# Mutating a minibinder against a Bacteroidota cyclophilin-like domain

The target is a cyclophilin-like domain-containing protein from Bacteroidota, possibly just one domain of it: MIKQITLLGSILAFGIACEKSATLPNENIVVEEAPKDSISMKEDSIVVKVGNQSFTAALLNNETAKAFKALLPVTLKMTELNANEKYASLPKHLPISPIVPSRIQAGDLMMYGTNTLVLFYQPLLTTYSYTKLGSIIDPTKLAKAVGNADVTIHFDIK

The starting design is a 65-residue minibinder: DSLSEEERKELKKLARRLRKRAKRHVMTDQDTQFMNDQLRKMEKPGGSVSDYELQRSYDFLDKYQ

Here is the predicted structure of the unmutated complex.
Amino acid sequence: MIKQITLLGSILAFGIACEKSATLPNENIVVEEAPKDSISMKEDSIVVKVGNQSFTAALLNNETAKAFKALLPVTLKMTELNANEKYASLPKHLPISPIVPSRIQAGDLMMYGTNTLVLFYQPLLTTYSYTKLGSIIDPTKLAKAVGNADVTIHFDIK
Amino acid sequence: DSLSEEERKELKKLARRLRKRAKRHVMTDQDTQFMNDQLRKMEKPGGSVSDYELQRSYDFLDKYQ
Repeated sequence: MIKQITLLGSILAFGIACEKSATLPNENIVVEEAPKDSISMKEDSIVVKVGNQSFTAALLNNETAKAFKALLPVTLKMTELNANEKYASLPKHLPISPIVPSRIQAGDLMMYGTNTLVLFYQPLLTTYSYTKLGSIIDPTKLAKAVGNADVTIHFDIK
Repeated sequence: DSLSEEERKELKKLARRLRKRAKRHVMTDQDTQFMNDQLRKMEKPGGSVSDYELQRSYDFLDKYQ
């Protein structure tokens, strides 16, 4: 039995020599390196459809938002809560990194826990922890579009 | 009833705490609506709330101490 780590991994030594060819594709990606930590990381966006209205949401560059985007398209019957948010369970659990955002704005799209998607349509102060996915770019008509009851919302890639 | 006896007992305790806090505080319209919706769901025979709603109810209690 090889020690757990060590070394050997078995695959090792010998198989490892093939690393060169496995890494070559990544050099093209490095050349296309977008500005890291750039304020304009909002190149990634999705479409949020409510009835006849369509909204564009900008996604953050984090693992949770990436995992959420990978589920799309998804249509969710979202439950109304507190006259400021709609929520639904997602079909999968996502990785999360919760923080207390303190101030929420209309259009903010968040995860609560590992599988509850929350779309806020009114501003509020909160003490709750969320993982932010992104935000609707122009939420001006969002509250009217989603209304005061449960509502079906379709999320899709652009 | 989908809840265990213990779960039902805890939900009834939570509903009582929500009512008690509401009597002691002036609340926003949004928080009043939240509390009323939660009480209606919790006190309905065989009623329940989602995990999200349950957590939000405890956070409501922390807000209105």

The site combines the target's strand residues L81, E85, Y87, Y112, V118 and Y130 with loop residues N82 and Y128. The binder meets it mainly through helix 3: Y52 lies among the strand residues, R56 forms a salt bridge with E85, and E53, Q55 and D59 pack alongside. Binder S50 hydrogen-bonds to Y87, and F34, from helix 2, rests on L81 and N82.

All structures and binding outcomes here are computer predictions, with nothing measured. Each step mutates the incumbent, the best design so far, and is compared with it.

## Q55→M, F60→L and K63→H

With Q55→M, F60→L and K63→H, the binder is predicted to bind more tightly and becomes the incumbent. M55 packs on target Y112 as the glutamine did, but offers the ring a less polar partner. H63 reaches target T127, whereas the lysine had no stable contact, and position 60 has none before or after. The credit cannot be divided among the three.

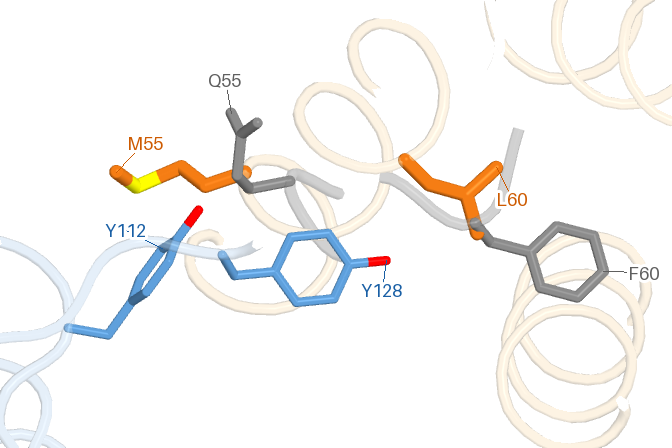
Q55→M and F60→L near target Y112 and Y128, with old side chains gray, new ones orange and target residues blue. Only one of the repeated predictions is pictured each time, with dashes for its possible hydrogen bonds; the description keeps to bonds found in a majority of the models.

## E53→A

E53→A ranks far lower. The glutamate packs against target Y87, and with alanine the complex can no longer be modelled reliably. A methyl group probably falls short of that ring, though the loss of charge could also matter.

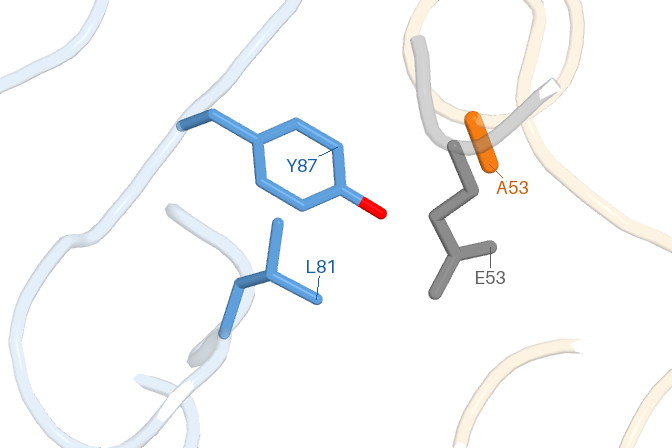
E53→A with target L81 and Y87.

## Y52→R and L60→W

The calculation strongly disfavors Y52→R with L60→W, and finds no convincing arrangement. Binder Y52 packs on target L81, Y87, Y112, T116 and V118 and hydrogen-bonds to E85 and Y130. A flexible, charged arginine seems a poor fit for that largely nonpolar pocket. L60 has no lasting target contact, but the bulky tryptophan may share the blame.

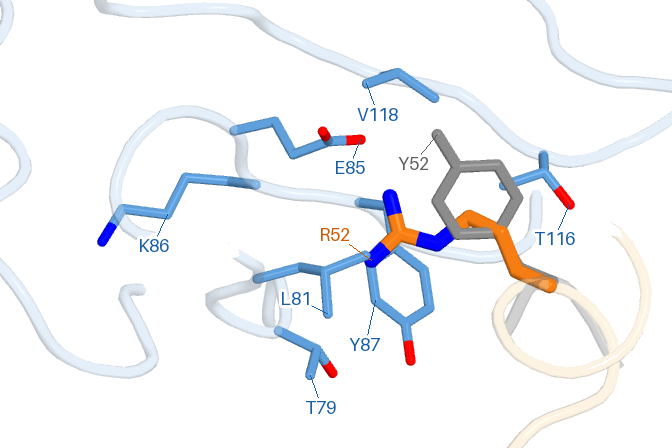
Y52→R overlaid on the earlier pose, among target L81, E85, Y87, T116 and V118.

## Q30→N

Predicted binding improves with Q30→N, which is carried forward. The glutamine only grazes target N82, N84, P123 and L124. Asparagine, one methylene shorter, hydrogen-bonds to N82 and N84 and packs on L124, so its amide is apparently better placed.

The binder also repositions: its D31 now packs on target Y128, and its Q33 packs on N82 and bonds to that residue's backbone. Binder Y52 gives up its hydrogen bond to target Y130.

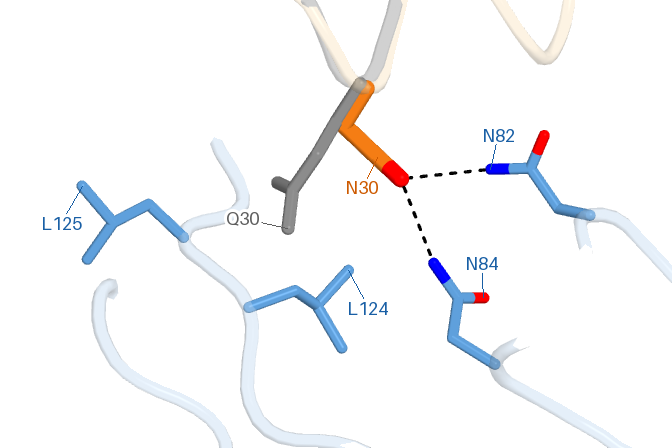
Q30→N beside target N82, N84, L124 and L125, with the old binder overlaid on the new pose.

## L60→Q

L60→Q badly underperforms in silico, leaving the binding mode uncertain. The leucine merely brushes target Y128, too little to explain this. Since phenylalanine and leucine both support a complex, a nonpolar residue here may help hold the binder's own helices together.

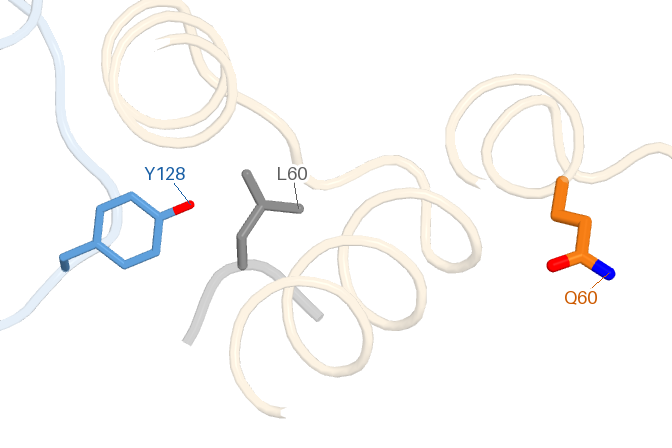
L60→Q near target Y128, overlaid on the earlier pose.

## N30→Y, F34→L and L54→I

Together, N30→Y, F34→L and L54→I are predicted to bind much more weakly, with no trustworthy placement. Tyrosine is unlikely to reproduce binder N30's hydrogen bonds to target N82 and N84. Leucine offers target L81 less surface than F34 does, and β-branched isoleucine could disturb helix 3 where L54 touches target L7. Any of these could contribute.

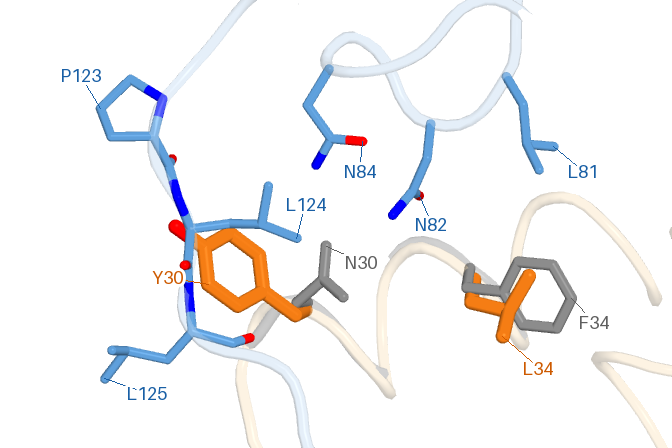
N30→Y and F34→L overlaid on the earlier pose, near target L81, N82, N84 and L124.

## F34→L

On its own, F34→L ranks far below the incumbent. Leucine keeps both the packing on target L81 and the backbone hydrogen bond to N82. However, the binder moves, breaking the hydrogen bonds from its N30 to target N82 and N84 and from its D31 to target Y128. The phenyl ring seems to seat helix 2 so that these neighbors can reach their partners. This mutation could by itself account for the previous step's drop.

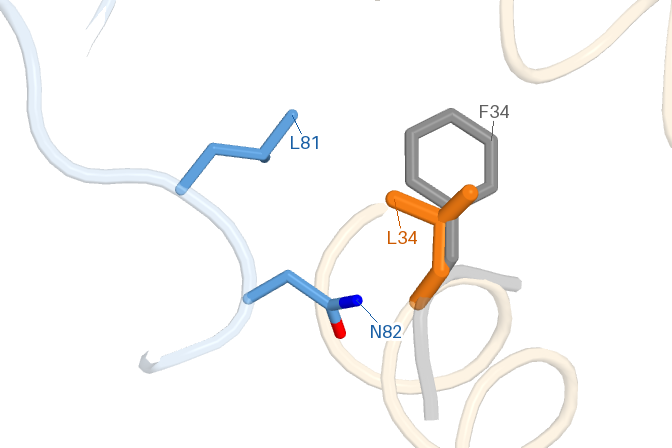
F34→L against target L81 and N82.

## D62→L

D62→L sharply reduces predicted binding. The aspartate has no persistent target contact, and leucine only skims target G9. The pose changes and binder R56 gains packing on target Y128, none of which explains the loss.

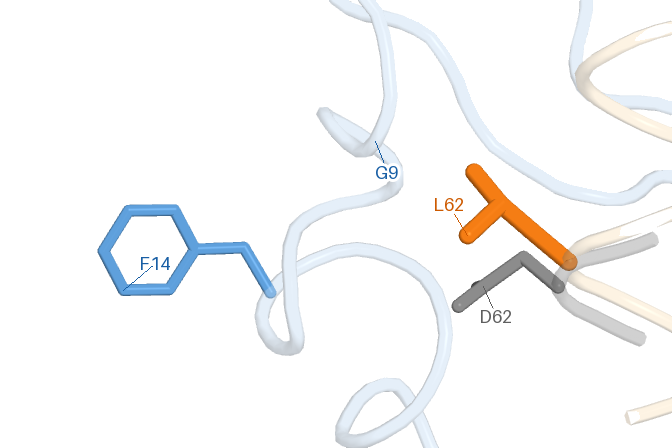
D62→L near target G9 and F14.

## D31→Y and Y52→F

The pair D31→Y and Y52→F is heavily disfavored by the calculation, and no dependable complex emerges. Phenylalanine retains the ring at binder position 52 but lacks the hydroxyl to bond with target E85. Meanwhile, a large aromatic replaces binder D31, which packs on and hydrogen-bonds to target Y128. With both changed, the value of the hydroxyl alone remains open.

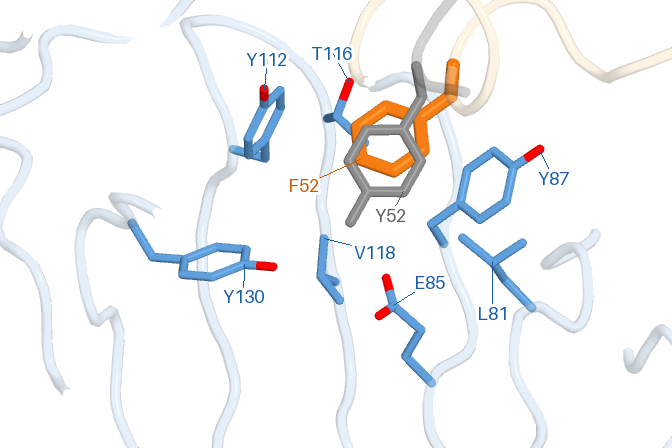
Y52→F overlaid on the earlier pose, among target L81, E85, Y87, Y112, V118 and Y130.

## D59→S

D59→S is predicted to bind more weakly. Like the aspartate, serine hydrogen-bonds to target Y112 and packs on Y128. But the binder shifts, and its D31 loses both its packing and its hydrogen bond with Y128. As with F34→L, a smaller residue keeps its own partners yet appears to cost contacts elsewhere.

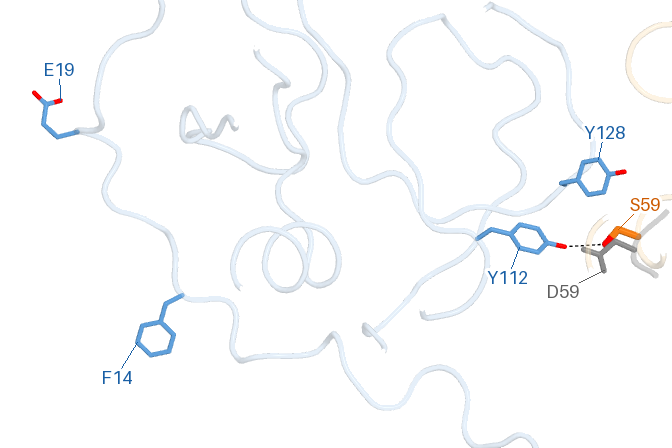
D59→S with target Y112, Y128, F14 and E19.

## R21→D and D31→R

Two charge reversals, R21→D and D31→R, rank much lower and give no credible docking. Arginine at binder position 31 replaces the short carboxylate that engages target Y128 with a long cation. R21 has no sustained target contact, but aspartate could destabilize helix 1, so the two effects cannot be separated.

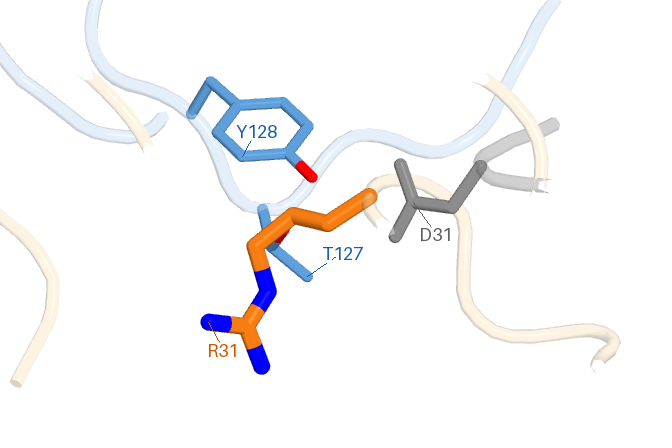
D31→R overlaid on the earlier pose, beside target T127 and Y128.

## D37→E

D37→E outperforms the incumbent in silico and replaces it. The pose adjusts, but neither residue holds a steady target contact in this comparison, so the interface offers no direct explanation. Glutamate's longer reach or greater helix propensity might help.

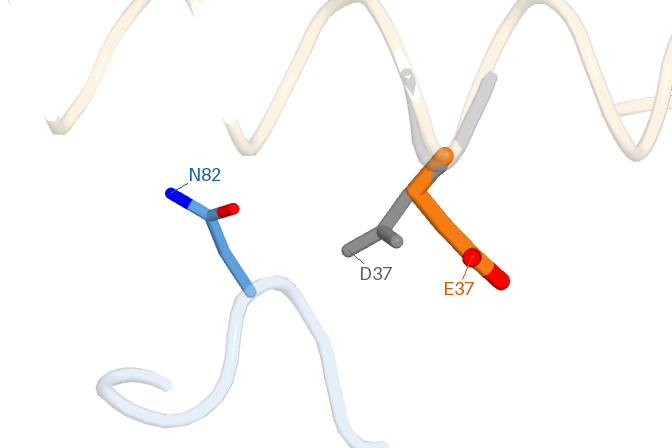
D37→E near target N82.

## K13→R

Predicted binding is essentially unchanged by K13→R, and lysine stays. The mutation preserves the charge at a helix 1 position where neither side chain consistently touches the target.

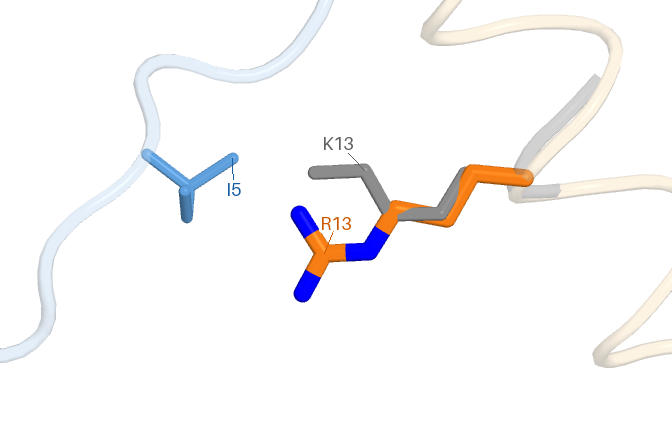
K13→R and target I5, with the old binder overlaid on the new pose.

## M27→F and T28→S

M27→F with T28→S is favored by the calculation, and both are kept. These positions lie in the binder's loop before helix 2 and make no stable target contact in either version. The pose does move, so the pair may act indirectly on how helix 2 is presented.

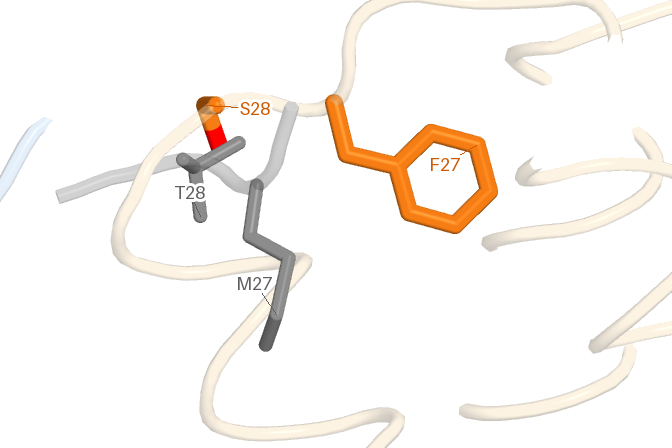
M27→F and T28→S, with no target residue close enough to draw.

## E6→D

E6→D ranks about level with the incumbent, which stands. Shortening this acidic side chain in helix 1 neither makes nor breaks a lasting target contact.

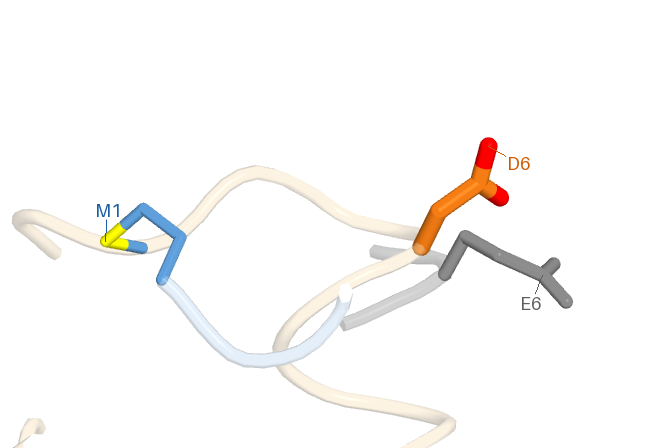
E6→D and target M1.

## E6→F

E6→F also leaves predicted binding about the same and is not adopted. The binder moves, but the ring finds no regular partner on the target. Position 6 appears indifferent to quite different chemistries.

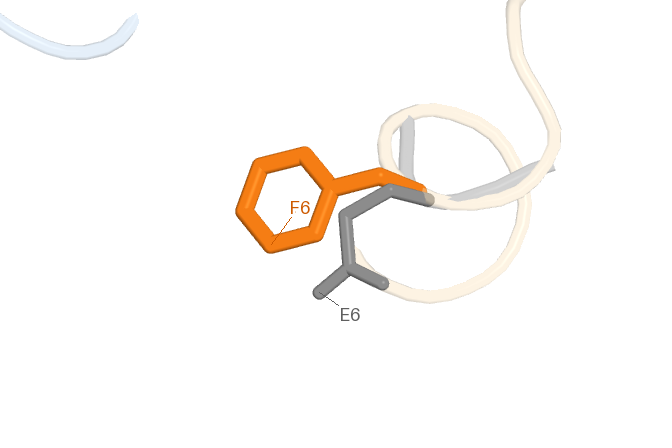
E6→F with the old binder overlaid on the new pose and no target residue near enough to show.

## E37→R and E53→Q

Combining E37→R and E53→Q lowers predicted binding, so the incumbent is retained. In the incumbent, binder E37 now hydrogen-bonds to the backbone of target N82, whereas arginine only packs on that residue. Binder Q53 rests on target L81 as the glutamate does, and the pose shifts. The lost bond is a plausible cause, but both mutations remove a negative charge and neither is tested alone.

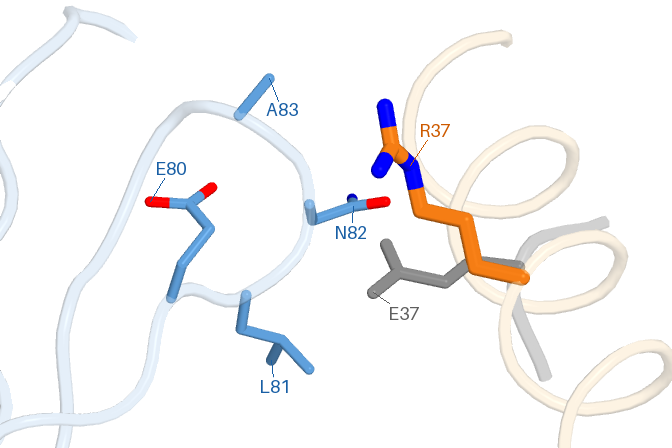
E37→R beside target E80, L81, N82 and A83.

## The resulting design

The best design overall carries M27→F, T28→S, Q30→N, D37→E, Q55→M, F60→L and K63→H. It ranks far above the start, and its interface is modelled with confidence.

Its sequence is: DSLSEEERKELKKLARRLRKRAKRHVFSDNDTQFMNEQLRKMEKPGGSVSDYELMRSYDLLDHYQ

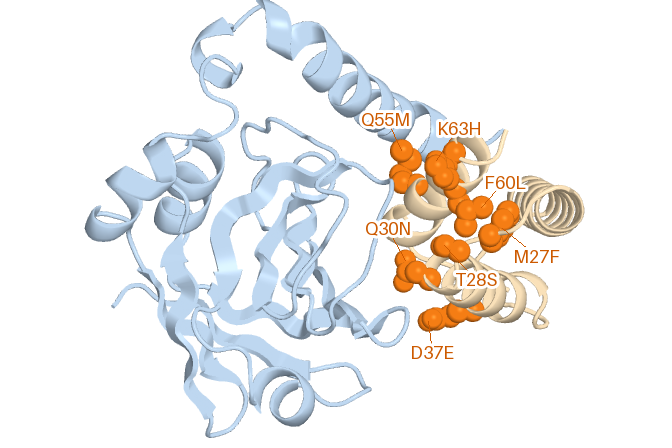
The final complex, with the target pale blue, the binder pale orange and the side chains that differ from the start as orange spheres.

## What this target wants from a binder

On helix 3, the predictions favor tyrosine at binder position 52, packed among target L81, Y87, Y112, T116 and V118 and hydrogen-bonded to E85, although it was only ever replaced alongside other mutations. Glutamate is preferred to alanine at 53, next to target L81 and Y87, and aspartate to serine at 59, against Y112 and Y128. Binder M55 covers target I11 and Y112, and H63 touches T127. Binder R56, paired with target E85 and Y130, and S50, bonded to Y87, complete this face but were never varied.

On helix 2, the predictions favor phenylalanine at 34 against target L81, surrounded by polar groups of suitable length. Binder N30 bonds to target N82 and N84, Q33 and E37 to the N82 backbone, and D31 to Y128.

The calculations argue against shrinking binder residues 34, 53 or 59, putting glutamine at 60 or leucine at 62, and, less certainly, placing bulky residues at 30 or 31. Positions 6 and 13 tolerate the mutations tried. Elsewhere, a residue with little target contact can still matter, and a replacement that keeps its own contacts can still pull others apart.